# Reading a minibinder interface, mutation by mutation

Target sequence: MIVYLGVGSNIDADHHINIAKQAIQTYYPSSQFSRTFESEAVGFVGDNFLNLVAEIETSTPLEQLIEDIKHLEDQLGRVRGGEKFSSRTIDIDILLYGDLICEKPIVLPRDEILENAYVLWPLSEMRPLLKVPGSNQTYSQKWQAFNKDSQKIVPLDKNG

Starting binder sequence: SLRRRYRARKDRLEKELDGYREYMTKDQLDLFIIYADMVETSPDLGVLKRALEQLEKLLVAAKAAKVAAQ

Modelled complex:
Amino acid sequence: MIVYLGVGSNIDADHHINIAKQAIQTYYPSSQFSRTFESEAVGFVGDNFLNLVAEIETSTPLEQLIEDIKHLEDQLGRVRGGEKFSSRTIDIDILLYGDLICEKPIVLPRDEILENAYVLWPLSEMRPLLKVPGSNQTYSQKWQAFNKDSQKIVPLDKNG
Amino acid sequence: SLRRRYRARKDRLEKELDGYREYMTKDQLDLFIIYADMVETSPDLGVLKRALEQLEKLLVAAKAAKVAAQ
């Protein structure tokens, strides 16, 4: 099963994104990552958000994968001493589970894919020919039609 | 069992790495915690093996950093 994860951080985000990518690669050795994108923190105290999309391959059923991803988020959060913050160190969301359309145990495809540039841009760039489940349109076509002025977002250049 | 052998190896690596903490970066210290927890909690032997390999790489790096610091 090919699965797409949304990964985001707004606290020491370069550090936490790097840690998350290494952890995901260790759990899912076939994983691939989009470019990382930066967007403004709106209504939230902290640095700008960094976001990327990860593609993983797994034979894990969706219900177990939800629990596995929750565990991974908790692992990544514990390295900050386990203190609660108003913002998470890392958020990891299941965006797509193959071409599955469902409402339970979670809503898939995630609504945020088509609503937020910080998901749609990385996904469409990474997999331009991937079709929206239940549609003849690709994510690249959705990105071309997206109102890009509505959301401030830029790709990060590699820091060398 | 293989799982028990992997956990024993993790315990040895963990103890040794604790002696090198001052020679590890913030990223390396966080990864140390994460990889050790993977060995303890994952049901997947492939994950256990890969996490142990990463712990060994951290130890090699920490030892090199200690030598460089002299």
């Amino acid at each position: 099963m090919i699965v797409y994860l949304g990964v985001g951080s707004n606290i020491d985000a370069d550090h936490h994104i790097n840690i998350a990518k290494q952890a995901i690669q260790t759990y899912y050795p076939s994983s691939q990552f989009s470019r990382t994108f930066e967007s403004e923190a709106v209504g939230f105290v902290g640095d700008n958000f960094l976001n990327l999309v990860a593609e993983i391959e797994t034979s894990t059923p969706l219900e177990q994968l939800i629990e596995d991803i929750k565990h991974l988020e908790d692992q990544l959060g514990r390295v900050r001493g386990g203190e609660k913050f108003s913002s998470r160190t890392i958020d990891i969301d299941i965006l797509l589970y193959g071409d599955l359309i469902c409402e339970k145990p979670i809503v898939l495809p995630r609504d945020e894919i088509l609503e937020n540039a910080y998901v749609l841009w990385p996904l469409s760039e990474m997999r331009p020919l991937l079709k929206v489940p239940g549609s003849n349109q690709t994510y690249s076509q959705k990105w071309q039609a997206f109102n890009k002025d509505s959301q401030k977002i830029v790709p990060l250049d590699k820091n060398g | 069992s293989l799982r028990r052998r992997y956990r024993a190896r993790k315990d040895r690596l963990e103890k040794e790495l604790d002696g090198y903490r001052e020679y590890m970066t913030k990223d390396q210290l966080d990864l140390f915690i994460i990889y050790a927890d993977m060995v303890e909690t994952s049901p997947d032997l492939g994950v256990l093996k890969r996490a142990l390999e990463q712990l060994e790489k951290l130890l090699v790096a920490a030892k090199a950093a200690k030598v460089a610091a002299q």

The target is 2-amino-4-hydroxy-6-hydroxymethyldihydropteridine diphosphokinase, a folate biosynthesis enzyme, here from Gammaproteobacteria. The site is mostly helical, taking in target residues from D12 to P29 and a second stretch around Q75 and V79. The binder, 70 residues long, meets it mainly through helix 2, with support from V47 and R50 on helix 3.

Every effect is judged from a predicted interface, so structures and outcomes are computed, not measured. Each trial mutates the working design, meaning the best variant so far, and is compared with it.

## Trial 1: L31F

Q: How does L31F change binding to the target?

A: It erodes predicted binding and is not kept. On binder helix 2, L31 rests against target I19 and Q22. Phenylalanine is also hydrophobic, but its broad, rigid ring may fit this spot poorly. The variant cannot be placed reliably on the target, so its contacts are unknown.

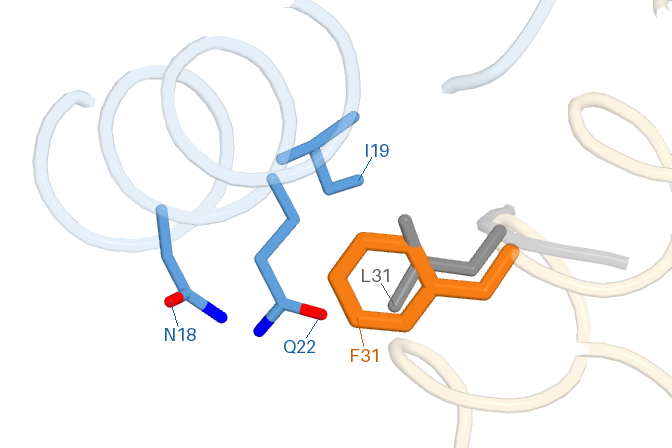
L31F is shown with the old side chain in gray, the new one in orange, and target N18, I19 and Q22 in blue. Dashes in these pictures mark polar contacts in a single prediction; the text follows the consensus of the predictions, so the two can differ.

## Trial 2: M38Q

Q: Would the binder bind better or worse after M38Q?

A: Far worse, by the prediction, so methionine stays. Binder M38, on helix 2, lies against target A23, T26 and Y27, which offer methyl groups and an aromatic ring. No dependable arrangement emerges with glutamine. Its length is similar, which suggests that the trouble is its polar amide on a largely nonpolar patch.

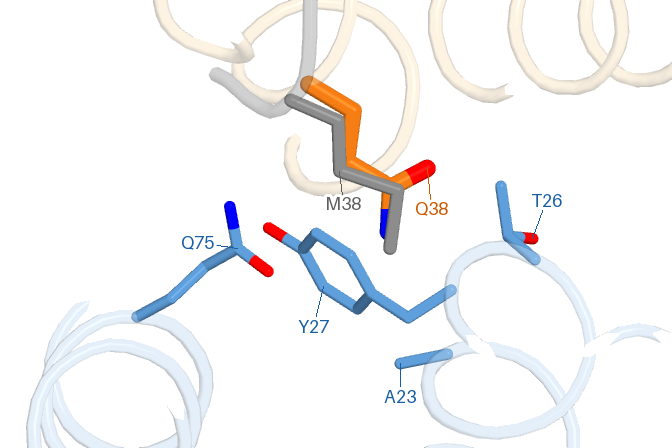
M38Q is shown with target A23, T26, Y27 and Q75.

## Trial 3: L31H

Q: How does L31H compare with the working design?

A: It probably underperforms by a wide margin and is set aside. Leucine's packing against target I19 and Q22 gives way to an uncertain docking position. Histidine brings polarity as well as a ring, which may be why it costs more than phenylalanine.

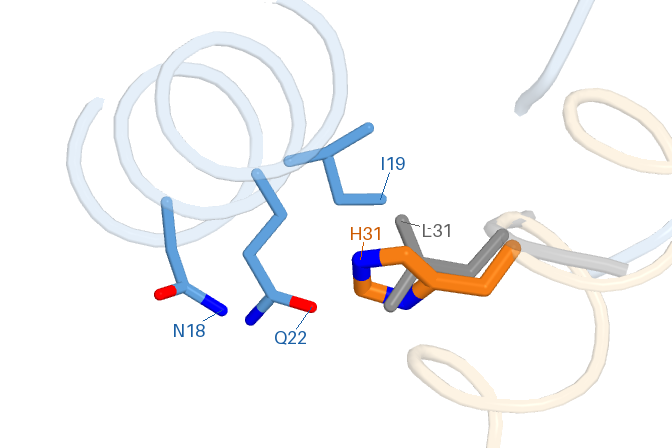
L31H is shown with target N18, I19 and Q22.

## Trial 4: D37E

Q: What does D37E do to binding?

A: It leaves predicted binding about as it is, and aspartate stays. On binder helix 2, D37 hydrogen-bonds to target Q75 and forms a salt bridge with target R78. The longer glutamate keeps the bridge but simply leans on Q75, while binder D30 picks up contact with target I19. These exchanges seem to balance.

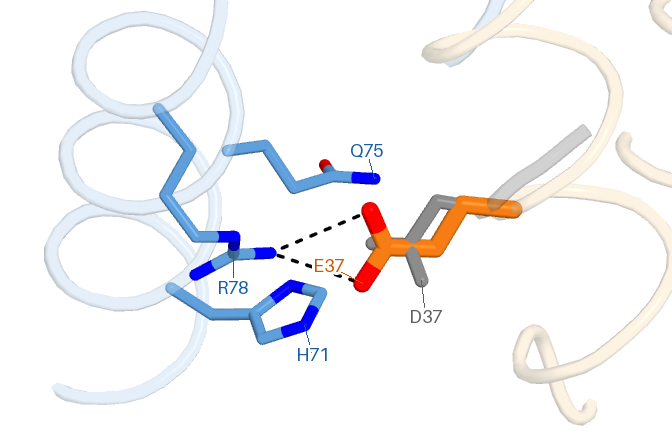
D37E is shown with target H71, Q75 and R78.

## Trial 5: I34M

Q: Is binding better or worse after I34M?

A: Worse, as modelled, so isoleucine remains. Binder I34 sits on helix 2 against target V79, and the methionine variant has no trustworthy placement. A compact, branched side chain may fill this space better than a long, flexible one.

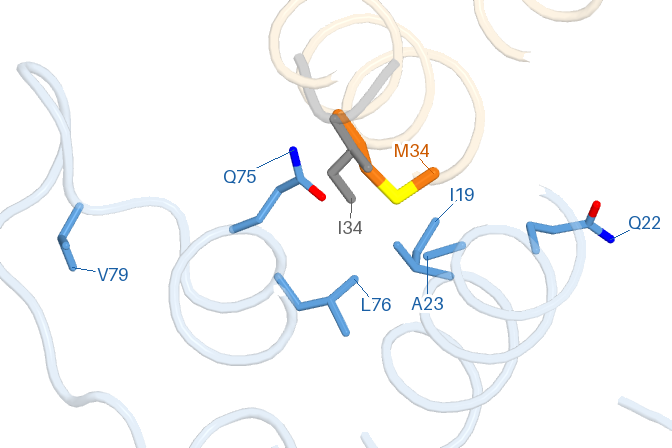
I34M is shown among target residues including I19, Q75, L76 and V79.

## Trial 6: K26Q

Q: How does K26Q fare against the working design?

A: It probably matches it and is not adopted. Binder K26, on helix 2, pairs its charge with target D12 and lies against target H15. Neutral glutamine gives up these contacts and touches target R80 instead. Either the salt bridge contributes little or the new contact compensates.

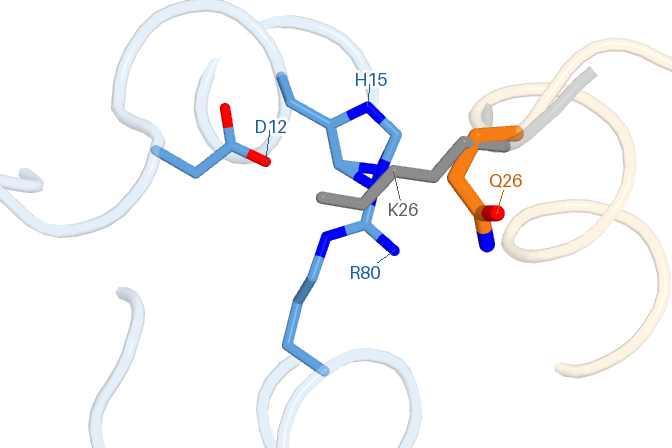
K26Q is shown with target D12, H15 and R80.

## Trial 7: D30S

Q: Briefly, how does D30S change binding?

A: It boosts predicted binding and enters the working design. On binder helix 2, D30 hydrogen-bonds to target H15 and presses against H15 and V79. Serine keeps the hydrogen bond and the V79 contact, and its packing shifts from H15 to target I19. Binder I34 also reaches I19, while binder D27 stops packing against H15 and I19.

A small, neutral hydroxyl plausibly suits this spot because it satisfies the histidine without holding a charge beside hydrophobic residues.

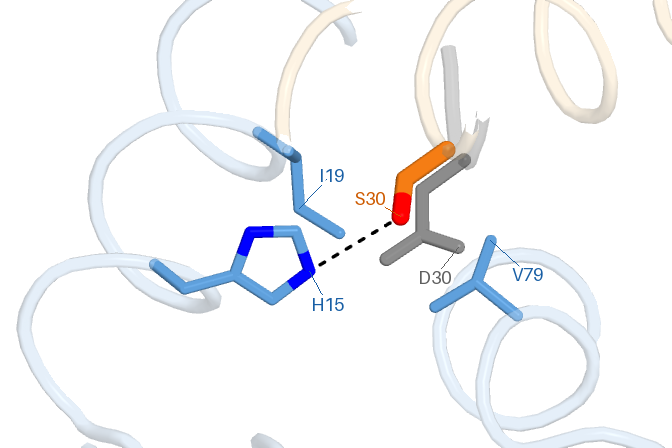
D30S is shown with target H15, I19 and V79.

## Trial 8: L31V

Q: With L31V, would the binder bind better or worse?

A: Worse, in the prediction, and leucine is retained. Valine still touches target I19 and Q22, and binder Y35 even gains a hydrogen bond to Q22, so the contacts alone do not explain the loss. Valine is shorter and less comfortable in a helix, and either could matter. Alongside the ring substitutions, this points to a preference for leucine's particular shape.

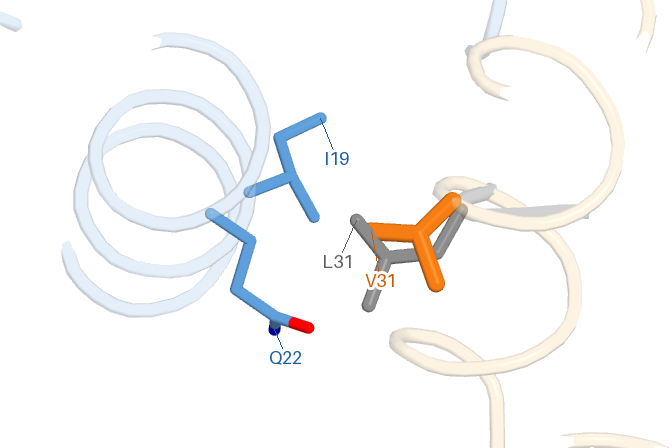
L31V is shown with target I19 and Q22.

## Trial 9: L52V

Q: Where does L52V stand relative to the working design?

A: Probably level with it, so L52 stays. At this position on binder helix 3, neither side chain makes lasting contact with the target. The same swap that hurts at position 31 appears tolerable away from the interface.

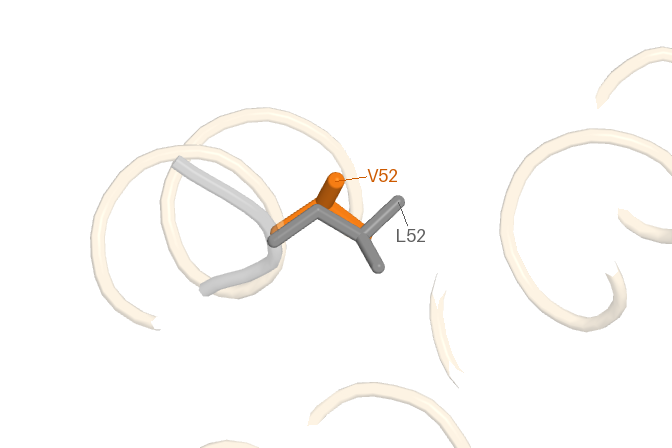
L52V is shown with no target residue near enough to draw.

## Trial 10: D27Y

Q: What effect does D27Y have on binding?

A: Computed binding is about unchanged, and aspartate remains. Binder D27, on helix 2, hydrogen-bonds to target H15 and N18. Tyrosine replaces those bonds with packing against target H15, N18 and I19, and binder I34 gains contact with target L76. The ring's surface may repay the lost polar interactions.

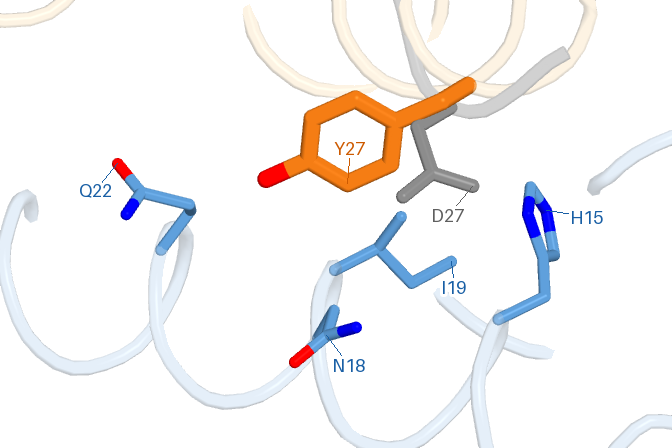
D27Y is shown with target H15, N18, I19 and Q22.

## Trial 11: I34K

Q: Does the binder do better or worse with I34K?

A: Much worse, as predicted here, and the mutation is dropped. In the working design, binder I34 nestles among target I19, Q75 and V79. With lysine, no convincing complex emerges. Burying a charge in these mostly nonpolar surroundings is likely costly, which fits a larger loss than with methionine.

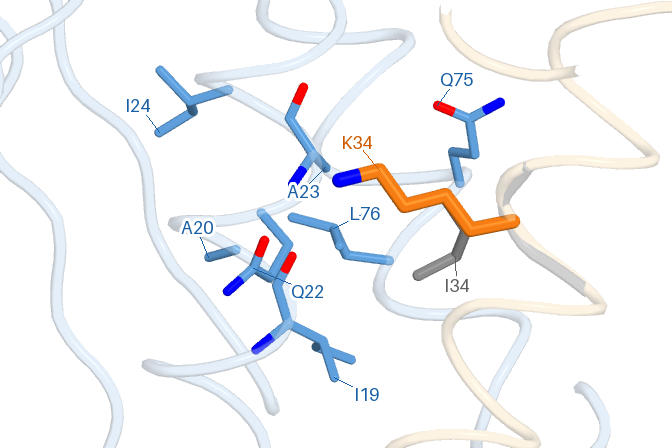
I34K is laid onto the earlier design's pose, among target residues including I19, A23, Q75 and L76.

## Trial 12: R50N

Q: How does R50N measure up to the working design?

A: It probably falls short, so arginine is kept. From binder helix 3, R50 hydrogen-bonds to the backbone of target T26 and lies along target P29. Asparagine preserves the bond but loses the proline contact, suggesting that arginine's long side chain is useful as a packing surface.

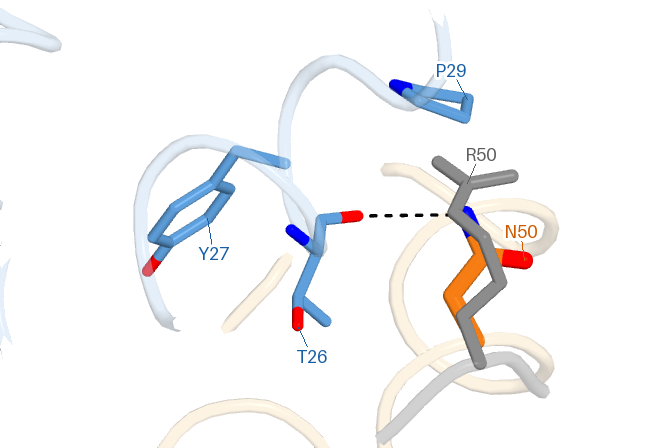
R50N is shown with target T26, Y27 and P29.

## Trial 13: Y35H

Q: In short, how does Y35H alter binding?

A: It sharply erodes predicted binding and is discarded. Binder Y35, on helix 2, rests on target T26, but where the histidine variant sits is unclear. Its smaller, more polar ring may be a poor substitute for tyrosine's broad surface.

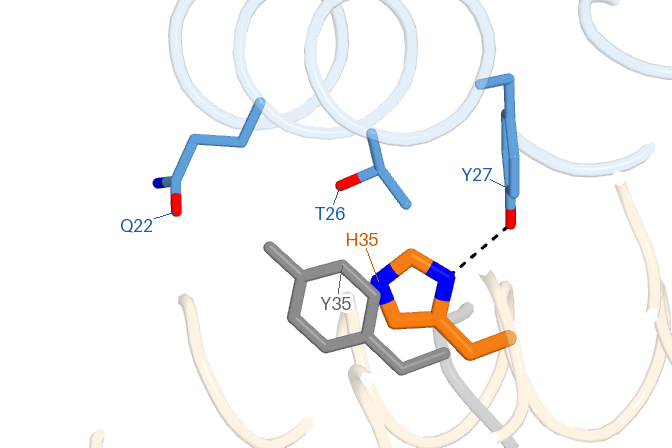
Y35H is shown with target Q22, T26 and Y27.

## Trial 14: I33P

Q: Would binding be better or worse after I33P?

A: Better, according to the prediction, and the working design becomes D30S/I33P. On binder helix 2, I33 touches target V79, whereas proline has no persistent target contact. Nearby, binder D37 gains a hydrogen bond to target H71, binder D27 regains target I19, and binder I34 trades I19 for target L76.

Proline lacks a backbone amide hydrogen and often bends or breaks a helix. Here a local adjustment may seat its neighbours more favorably.

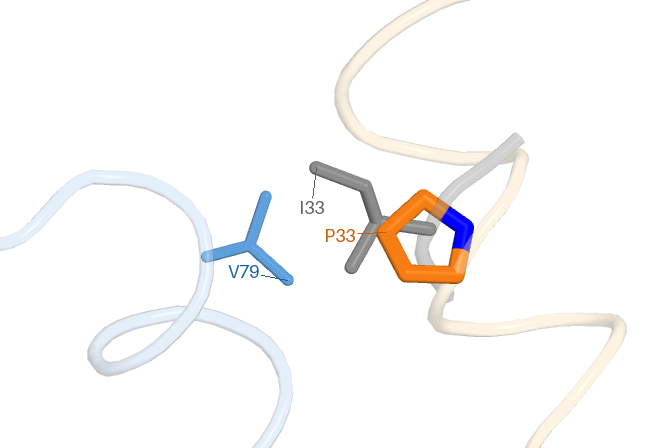
I33P is shown with target V79.

## Trial 15: M38R

Q: How does M38R perform next to the working design?

A: It probably underperforms severely, and M38 stays. Methionine covers target A23, T26 and Y27, while the arginine variant finds no well-defined position. Both a neutral amide and a charged group fare badly here, supporting the inference that this patch wants a nonpolar partner.

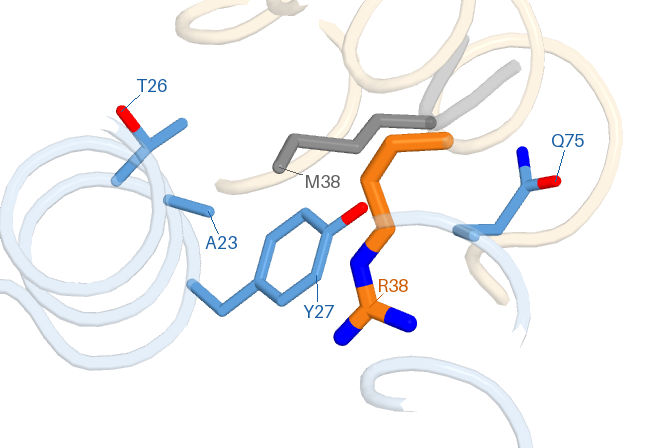
M38R is shown with target A23, T26, Y27 and Q75.

## Trial 16: Y35R

Q: What does Y35R do to binding?

A: It weakens modelled binding and is not carried forward. Arginine exchanges tyrosine's packing against target T26 for a hydrogen bond to target Q22, and binder Q54 now touches and hydrogen-bonds to T26. Meanwhile binder I34 loses target Q75, and binder D37 loses its bond to target H71. The new polar contacts may soften the loss relative to histidine, but apparently cannot replace tyrosine.

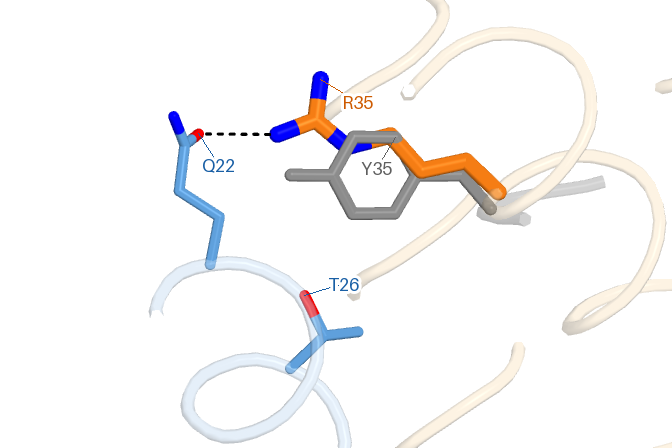
Y35R is shown with target Q22 and T26.

## Trial 17: R12E

Q: After R12E, would the binder bind better or worse?

A: Better, as computed, so the mutation joins the working design. Position 12 is on binder helix 1, and neither residue holds a contact with the target. The new interaction lies elsewhere, a hydrogen bond from binder R50 to the backbone of target Y27. Reversing the charge might affect the binder's own helices or its overall electrostatics, but the contacts do not establish a cause.

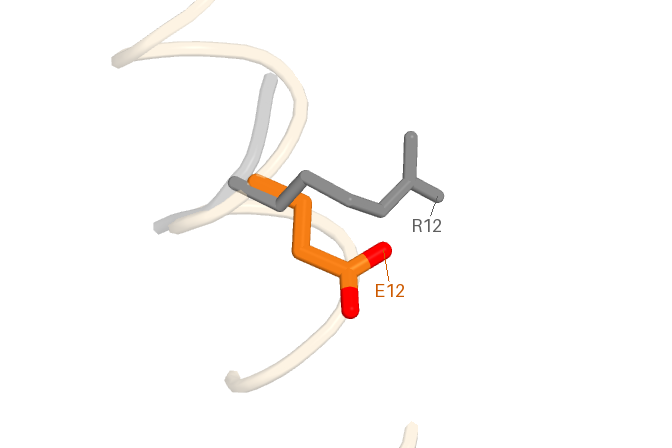
R12E is shown with no target residue close enough to draw.

## Trial 18: E14M

Q: How does E14M compare with the working design?

A: It probably matches it, and glutamate stays. This position on binder helix 1 has no regular target partner before or after the mutation. Methionine's hydrophobic surface therefore seems to have nothing to add to the interface.

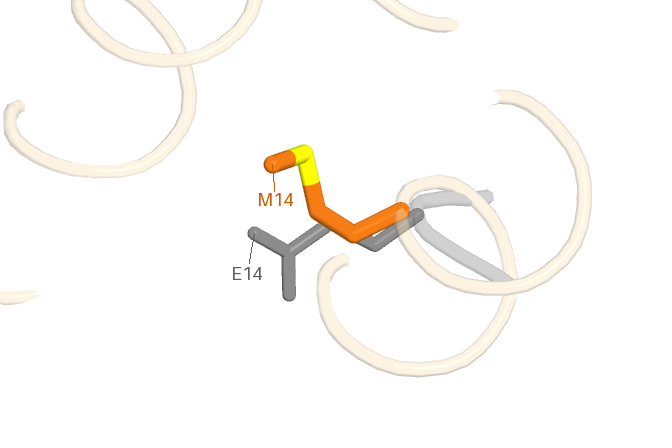
E14M is shown with no target residue in drawing range.

## Trial 19: Q54S

Q: How does Q54S change binding?

A: It leaves expected binding much the same and is not adopted. On binder helix 3, glutamine and serine both just graze target T26. Binder D37 loses its hydrogen bond to target H71, and binder R50 loses its bond to the backbone of target Y27. The lack of a clear penalty cautions against crediting those bonds alone for the earlier gains.

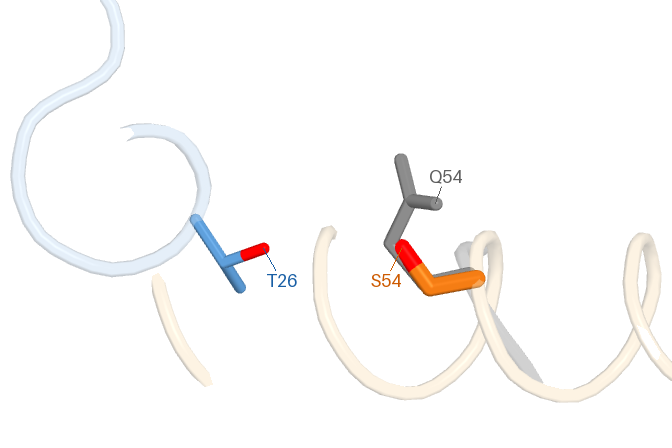
Q54S is shown with target T26.

## The resulting design

The best design overall carries R12E/D30S/I33P. It is predicted to bind far better than the start, and its interface is modelled with confidence.

Final binder sequence: SLRRRYRARKDELEKELDGYREYMTKDQLSLFPIYADMVETSPDLGVLKRALEQLEKLLVAAKAAKVAAQ

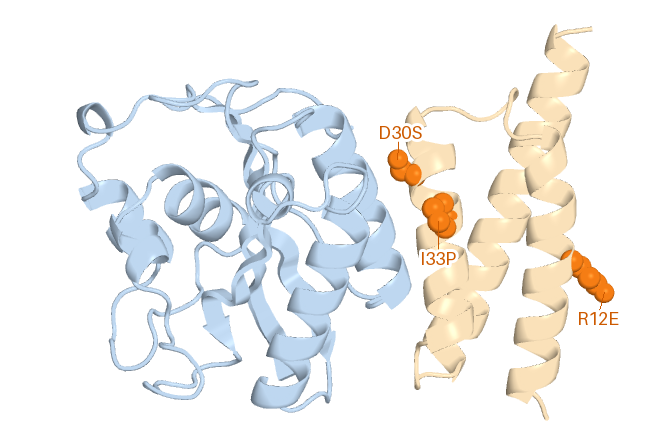
The whole final complex shows the target in pale blue, the binder in pale orange, and the R12E/D30S/I33P side chains as orange spheres.

## What this target wants from a binder

The predictions favor a well-fitted, largely nonpolar face on binder helix 2. Its key residues are L31 against target I19 and Q22, I34 against target Q75 and L76, Y35 against target T26, and M38 against target A23, T26 and Y27. Avoid more polar or charged replacements here. Shape appears to matter too, since even L31F, L31V and I34M lower predicted binding.

Around that face, the predictions prefer small, neutral serine to aspartate at binder position 30, beside target H15 and I19. At binder position 50 they favor a long arginine that reaches both the target backbone and P29. Binder positions 26, 27 and 37 are more forgiving, each accepting the one alternative tried.

Binder P33 and E12 are also favored, apparently through indirect effects, so they are best treated as features of this particular scaffold. For a new design, the predictions point first to preserving the packing supplied by binder positions 31, 34, 35 and 38.